The target was the dihydrolipoyllysine-residue acetyltransferase of the pyruvate dehydrogenase complex from Gammaproteobacteria, the component that transfers an acetyl group to coenzyme A.

Target sequence: MLLTSTKTDITELEAFRKQQNEEAAKRKLDVKITPVVFIMKAVAAALEQMPRFNSSLSEDGQRLTLKKYINIGVAVDTPNGLVVPVFKDVNKKGIIELSRELMTISKKARDGKLTAGEMQGGCFTISSIGGLGTTHFAPIVNAPEVAILGVSKSAMEPVWNGKEFVPRLMLPISLSFDHRVIDGADGARFITIINNTLSDIRRLVM

The site combined an exposed strand edge with neighboring helices and loops, mixing hydrophobic and charged side chains. A 72-residue minibinder laid its first strand along that edge and a helix beside it.

Starting binder: RDEVIVDITVDDDDRFLIIARDDDDRAIATGKKGGLVHVRFRGRDYVFDSSKFKFNPFYNLLFFIREYFFYQ

This is the structural model for those sequences.
Amino acid sequence: MLLTSTKTDITELEAFRKQQNEEAAKRKLDVKITPVVFIMKAVAAALEQMPRFNSSLSEDGQRLTLKKYINIGVAVDTPNGLVVPVFKDVNKKGIIELSRELMTISKKARDGKLTAGEMQGGCFTISSIGGLGTTHFAPIVNAPEVAILGVSKSAMEPVWNGKEFVPRLMLPISLSFDHRVIDGADGARFITIINNTLSDIRRLVM
Amino acid sequence: RDEVIVDITVDDDDRFLIIARDDDDRAIATGKKGGLVHVRFRGRDYVFDSSKFKFNPFYNLLFFIREYFFYQ
């Protein structure tokens, strides 16, 4: 297992998300857009560019399955423990559709009503540790998947812009991956795609 | 189905046979760790030098799979 990490400037993403939630409230759309939905889209974009990360490896290491569909598991903390529902075809869905799915799945998870089918078929997993206060965390890959993205709590940080320090909202992210399939350069490239996308969400429309 | 299955067999001399396939196509790769990798796909032969990629002995095959099974 290998790990790579970075901090992503999500200042503009957060401003956009808040604006979209205000517009949704004014239009009475009954949807709440959370940061994780943008992270899901960034991961899906990275998986399209690097299909190796969208694979599963058999226990004996003799069969690698590369998937052309993009299904992302997202860890949800519930009263009965941690569960990982799977969101299917994330690359084909917009932010509003994914936000509605997340609202539905989160409620079912809290109510203990997730079906087995809703927890199967994942290609890649996002795990959040935002409330734990740790700055570095090596999330454990959800076998037989080959990689997992850990997302920590964001914080406002002073960032030098060449002239002065300015406040920027910084999101720590980390990638754990199976070195039998993915080398360190691949891991660095993958997390960079995610970083660039989250720091400039206009990349999602390209 | 929308998957590419890659089966890997390695003998006692670190020679490998790798078969990558989906519903439509099959690529057959043979070689030895740290040496030349020969791939046969759609009646064509490709040769890669795996000695450049010490940390992942089938790295070139994975690039081949991306280019020919995903981006066709």
């Amino acid at each position: 297992m290998l790990l790579t990490s970075t901090k992503t400037d999500i200042t503009e993403l957060e401003a956009f998300r808040k604006q979209q939630n205000e517009e949704a409230a004014k239009r009475k759309l009954d949807v709440k857009i959370t940061p994780v939905v943008f992270i899901m889209k960034a991961v899906a974009a990275a998986l399209e560019q690097m299909p190796r990360f969208n694979s599963s490896l058999s226990e004996d290491g003799q069969r690698l399955t590369l998937k052309k569909y993009i299904n992302i598991g997202v860890a949800v903390d519930t009263p009965n423990g941690l569960v990982v529902p799977v969101f299917k075809d994330v690359n084909k869905k917009g932010i509003i559709e994914l936000s509605r799915e997340l609202m539905t799945i989160s409620k079912k998870a809290r109510d203990g009503k997730l079906t087995a089918g809703e927890m199967q078929g994942g290609c890649f997993t996002i795990s959040s540790i935002g409330g734990l206060g740790t700055t570095h965390f090596a999330p454990i890959v959800n076998a037989p998947e080959v990689a997992i993205l850990g997302v920590s709590k964001s914080a406002m940080e002073p960032v030098w812009n060449g002239k002065e320090f300015v406040p920027r909202l910084m999101l720590p992210i980390s990638l754990s991956f199976d070195h039998r399939v993915i080398d360190g350069a691949d891991g660095a490239r993958f997390i960079t795609i995610i970083n660039n996308t989250l720091s400039d969400i206009r990349r999602l429309v390209m | 189905r929308d998957e590419v299955i890659v089966d890997i067999t390695v003998d006692d001399d670190d020679r490998f046979l790798i078969i990558a396939r989906d519903d439509d196509d099959r690529a057959i790769a043979t070689g030895k760790k740290g040496g030349l990798v020969h791939v046969r796909f759609r009646g064509r032969d490709y040769v890669f030098d795996s000695s450049k990629f010490k940390f992942n002995p089938f790295y070139n095959l994975l690039f081949f799979i991306r280019e020919y099974f995903f981006y066709q």

Backbone hydrogen bonds tied binder residues 2, 4, 6 and 8 to the target's Lys68, Leu66, Leu64 and Gln62, respectively. Nothing was measured in a lab: structures and outcomes alike were computed. All mutations were in the binder, each design being built on the best so far, the incumbent.

## Design 1: Phe55

With glutamate in place of Phe55, the predicted interface was better than the starting one. This loop phenylalanine had only grazed the target's His179, and glutamate found no steady partner, so contacts did not explain the gain. The design became the incumbent.

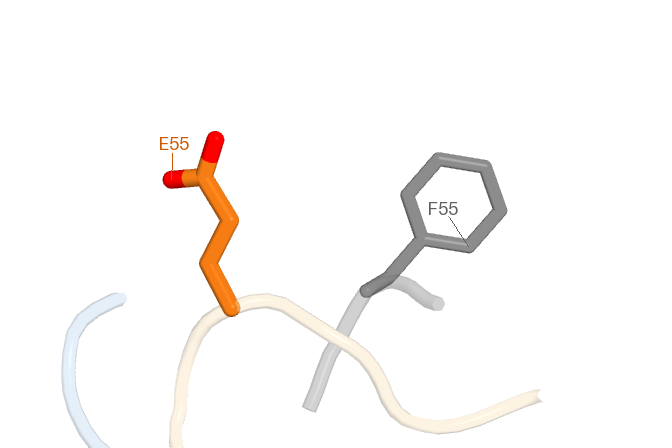
Glutamate in place of Phe55, with the old binder laid onto the new pose; close-ups show old side chains in gray, new ones in orange and any target residues in blue. These views use one predicted model apiece and draw its polar contacts as dashes; the text goes by what most predictions agree on, which may be fewer bonds.

## Design 2: Ile5

With threonine in place of Ile5, predicted binding fell. On the first strand, isoleucine had rested against the target's Arg63 and Thr65, whereas the smaller, more polar threonine only brushed its Leu64 and Thr65. Lost packing may have mattered, but the pose also shifted. The incumbent stayed.

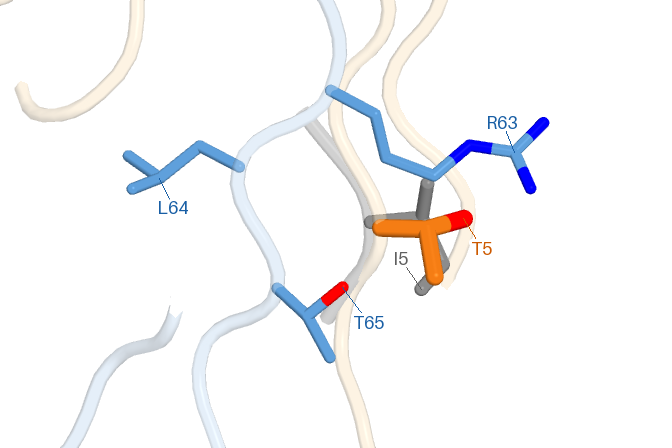
Threonine in place of Ile5, beside target Arg63, Leu64 and Thr65.

## Design 3: Arg21

When the binder took on aspartate in place of Arg21, its modelled engagement was impaired. This second-strand arginine had sat near the target's Arg63, so reversing the charge might have seemed helpful. But the short aspartate made no steady contact, and the binder's helix lost contacts with target Lys67 and Lys68. Arginine was retained.

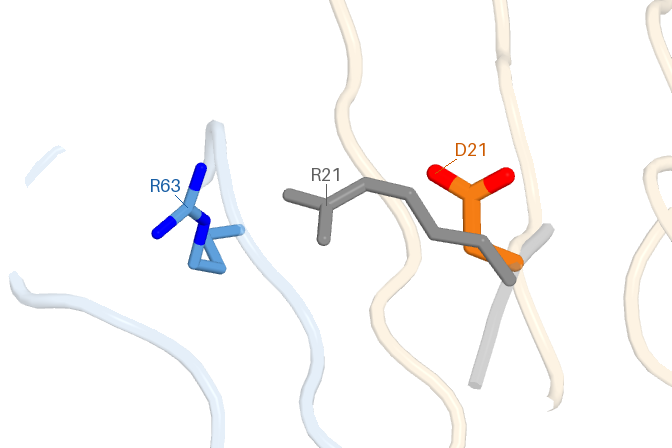
Aspartate in place of Arg21, with target Arg63.

## Design 4: Asp7 and Ile8

For glutamate in place of Asp7 and asparagine in place of Ile8, the computed verdict was essentially no change. Position 7 traded its salt bridge with target Arg63 for packing, while position 8 kept its backbone bond to target Gln62 and added another hydrogen bond to it. Gains and losses may have balanced, and neither mutation was kept.

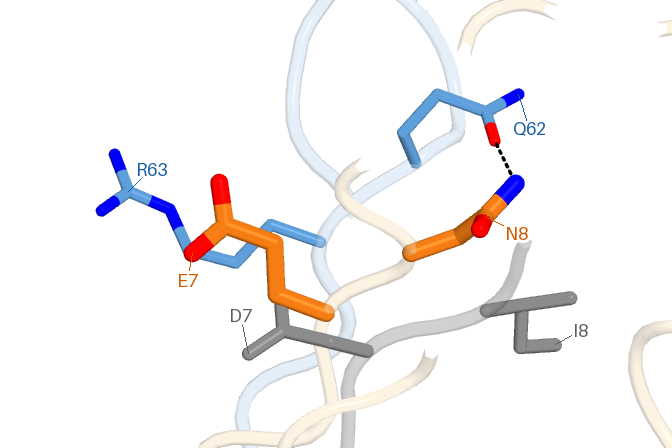
Glutamate in place of Asp7 and asparagine in place of Ile8, beside target Gln62 and Arg63.

## Design 5: Tyr71

Arginine in place of Tyr71 left the predicted hold about as firm as the incumbent's. Near the binder's end, tyrosine had hydrogen-bonded to the backbone of target Glu48 and Gln49, while arginine made no lasting contact. New contacts from the binder's Tyr59 may have compensated. The incumbent stood.

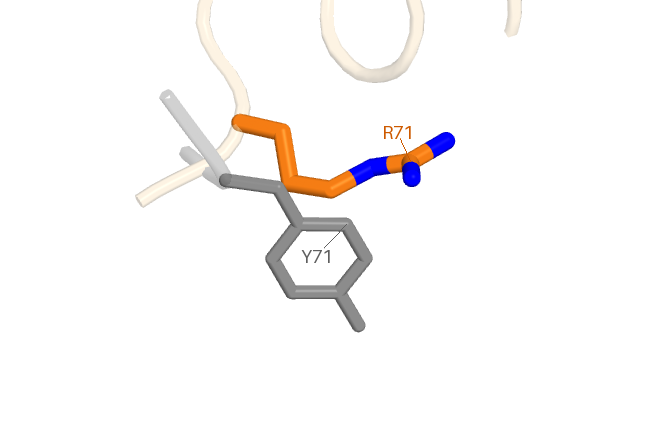
Arginine in place of Tyr71, with the old binder overlaid on the new pose.

## Design 6: Arg66

The predicted outcome of tyrosine in place of Arg66 was an improvement. This helix position had touched target Pro51 and now reached target Leu66 too, plausibly because an aromatic ring suited that hydrophobic pair. The pose also shifted, bringing the binder's Glu55 against target Asp183. This became the incumbent.

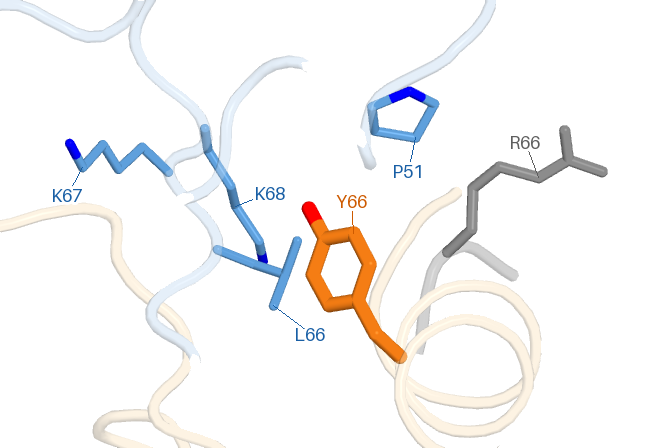
Tyrosine in place of Arg66, overlaid on the new pose, with target Pro51, Leu66, Lys67 and Lys68.

## Design 7: Asp7

With leucine in place of Asp7, the predicted interface was far worse than the incumbent's. Aspartate had formed a salt bridge with target Arg63, and the leucine design could not be placed reliably on the target, so it was dropped. Since glutamate had been tolerated in design 4, negative charge or polarity may have mattered more than that exact bridge.

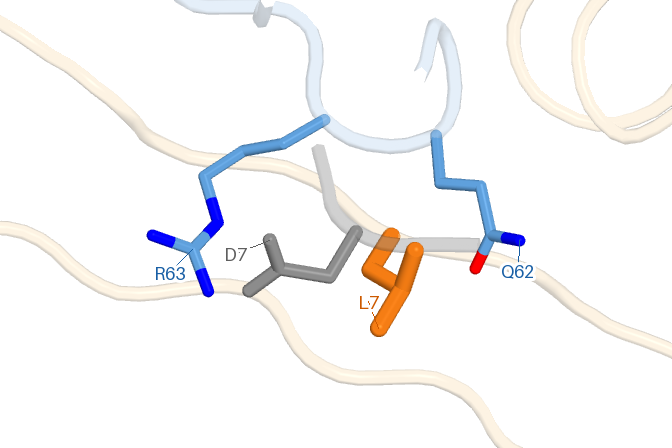
Leucine in place of Asp7, with target Gln62 and Arg63.

## Design 8: Glu55 and Phe70

With glutamine in place of Glu55 and valine in place of Phe70, predicted binding fell sharply. Glu55 had by now been hydrogen-bonding to target His179 and touching target Asp183, while Phe70, on the helix, had a backbone hydrogen bond with target Lys68. Neither replacement held a steady contact. The blame could not be divided, and both were discarded.

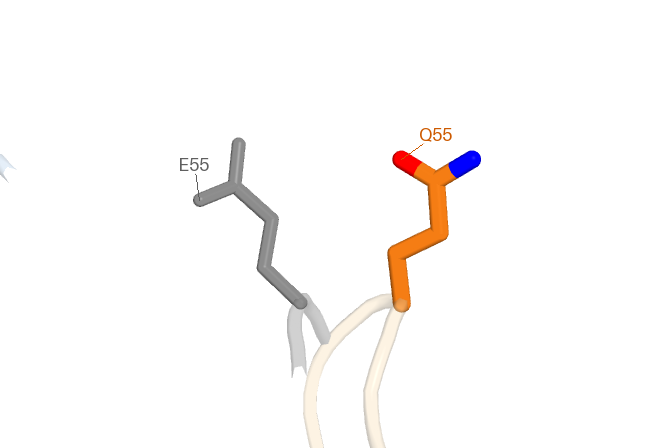
Glutamine in place of Glu55, with the old binder overlaid on the new pose.

## Design 9: Arg1 and Ile5

When the binder took on serine in place of Arg1 and threonine in place of Ile5, its expected engagement was enhanced. The terminal arginine had only skimmed target Tyr69, whereas serine made a backbone hydrogen bond with target Lys68. Position 5 still leaned on target Arg63 but no longer on Thr65. Threonine alone had hurt an earlier incumbent, so serine or the changed background may have made the difference. Both mutations were carried forward.

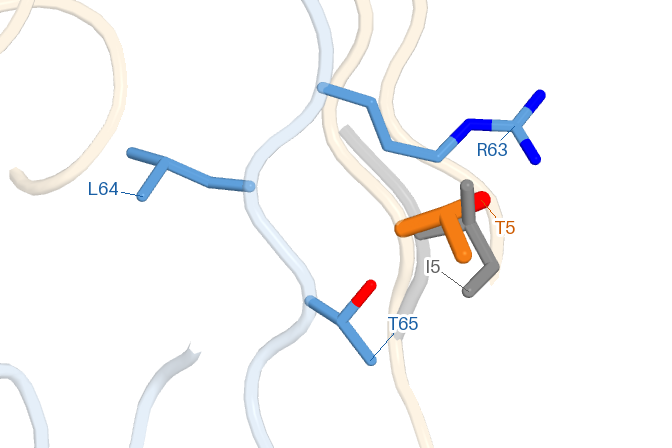
Threonine in place of Ile5, with target Arg63, Leu64 and Thr65.

## Design 10: Leu62

For alanine in place of Leu62, the computed verdict was improvement. Leucine had pressed against target Leu64, which alanine scarcely reached, but the binder's Asn56 gained a hydrogen bond to the backbone of target Arg180. A small, helix-friendly residue perhaps let its surroundings settle better. The design became the incumbent.

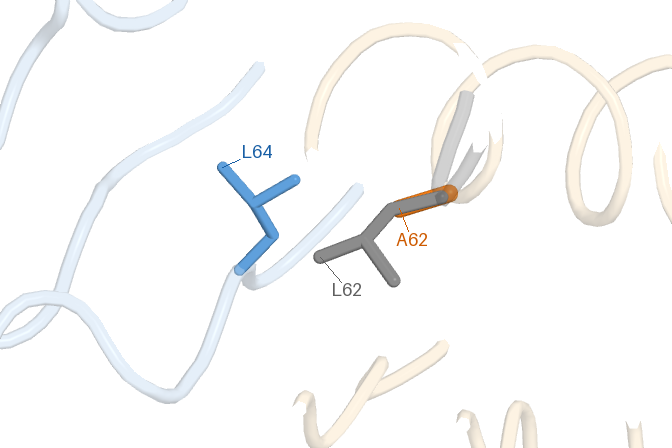
Alanine in place of Leu62, beside target Leu64.

## Design 11: Glu67

Alanine in place of Glu67 loosened the predicted hold. From the helix, glutamate had lain against target Pro51 and formed a salt bridge with target Arg52. Alanine, short and uncharged, did neither, which probably explained the loss. Glutamate stayed.

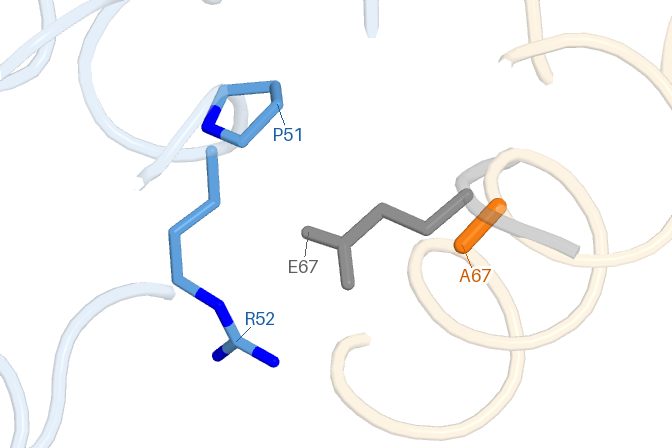
Alanine in place of Glu67, with target Pro51 and Arg52.

## Design 12: Val6

The predicted outcome of glutamine in place of Val6 was a loss. The backbone bond to target Leu64 survived, and glutamine even added packing against that residue and target Leu66. A polar amide may have fitted poorly among leucines, and the binder's Tyr59 and Phe63 each lost a contact. Valine was retained.

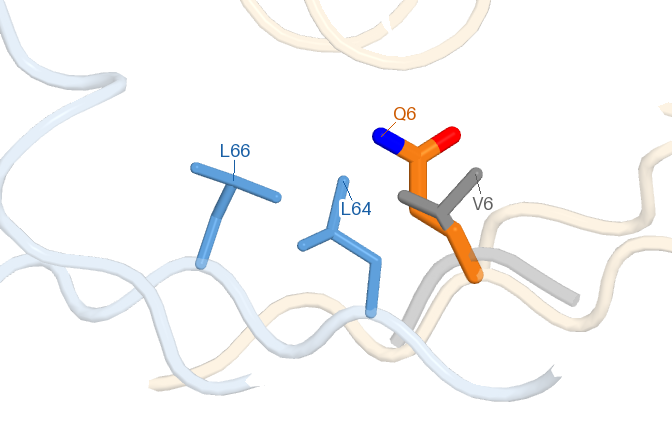
Glutamine in place of Val6, beside target Leu64 and Leu66.

## Design 13: Ala62 and Phe63

With isoleucine in place of Ala62 and aspartate in place of Phe63, the predicted interface was far worse. Position 62 touched the target only lightly either way. Phe63 had nestled among the target's Arg52, Leu64, Leu66, Val181 and Ile182, while aspartate offered just a salt bridge to that arginine. Losing the ring from this hydrophobic patch was the likelier cause, though neither mutation was tested alone. Both were dropped.

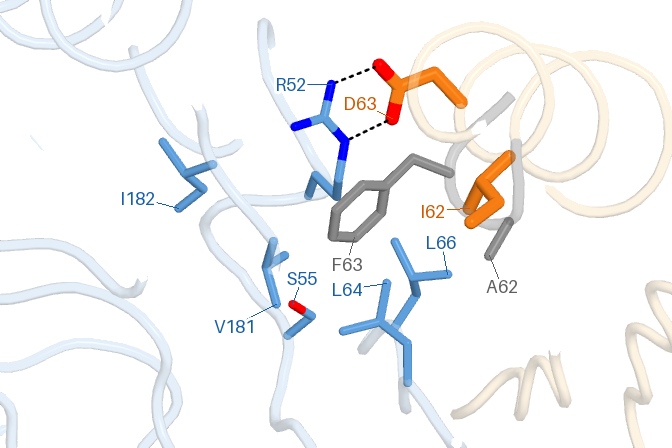
Isoleucine in place of Ala62 and aspartate in place of Phe63, with target Arg52, Ser55, Leu64, Leu66, Val181 and Ile182.

## Design 14: Val47

With threonine in place of Val47, predicted binding stayed about level. Neither of these similarly shaped side chains made steady target contact from the fifth strand. The incumbent remained.

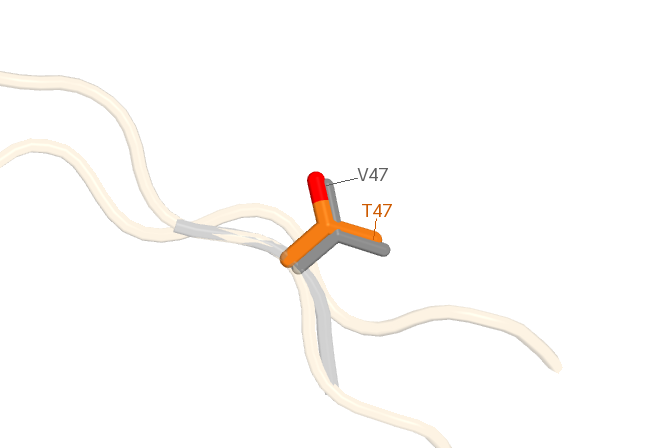
Threonine in place of Val47, with no target residue near enough to draw.

## Design 15: Val6

When the binder took on proline in place of Val6, its modelled engagement was severely impaired. The backbone bond to target Leu64 disappeared, as did the one between binder Ile8 and target Gln62. Proline lacks a backbone amide hydrogen and fits strands poorly, so it probably disrupted the pairing. It was not kept.

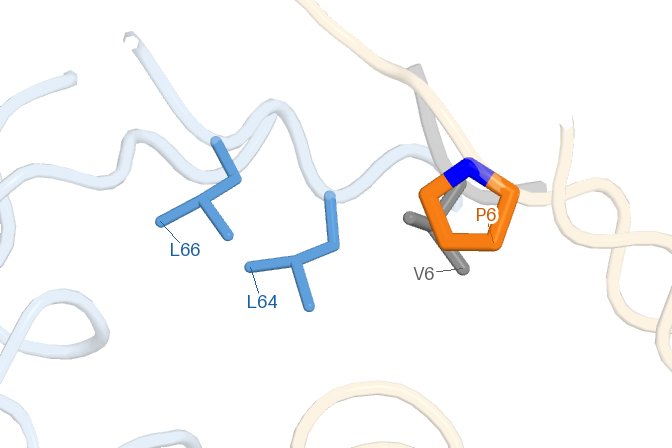
Proline in place of Val6, beside target Leu64 and Leu66.

## Design 16: Asp2

For glutamate in place of Asp2, the computed verdict was no clear change. In this loop, both acids made a backbone bond to target Lys68 and rested on target Tyr69, so the extra length apparently mattered little. Aspartate stayed.

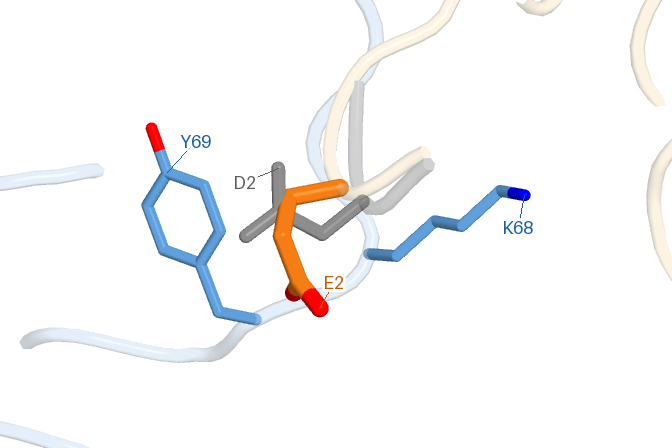
Glutamate in place of Asp2, beside target Lys68 and Tyr69.

## What the target wanted

Design 10 was the overall best, with a confidently modelled interface and predicted binding far better than the start's. It carried serine in place of Arg1, threonine in place of Ile5, glutamate in place of Phe55, alanine in place of Leu62 and tyrosine in place of Arg66.

Final binder: SDEVTVDITVDDDDRFLIIARDDDDRAIATGKKGGLVHVRFRGRDYVFDSSKFKENPFYNLAFFIYEYFFYQ

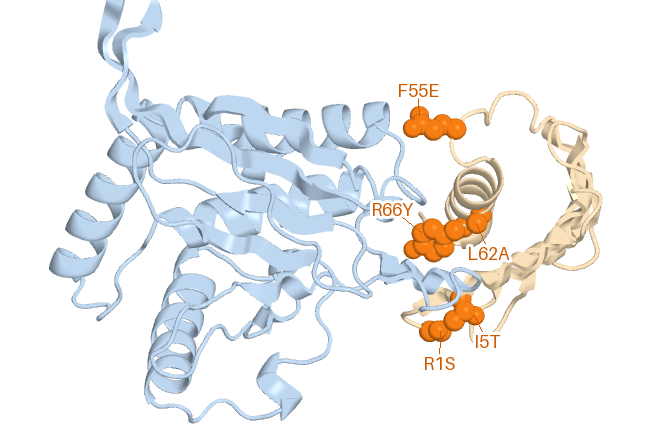
The final complex, with the target in pale blue, the binder in pale orange and side chains that differ from the start as orange spheres.

The predictions favored unbroken backbone pairing through binder positions 2, 4, 6 and 8, with valine at 6 and an acid at 7 facing target Arg63. On the binder's helix, they favored a small residue at 62, aromatic rings at 63 and 66 against the hydrophobic surface around target Leu66, and glutamate at 67 beside target Arg52. The binder's Glu55, Asn56, Tyr59 and Asn60 extended the interface across the target's His179 to Asp183, though only position 55 was varied.

The choices to avoid, by these predictions, were proline or glutamine at binder position 6, leucine at 7, aspartate at 21 and alanine at 67, along with the paired changes that removed Phe63 or Phe70.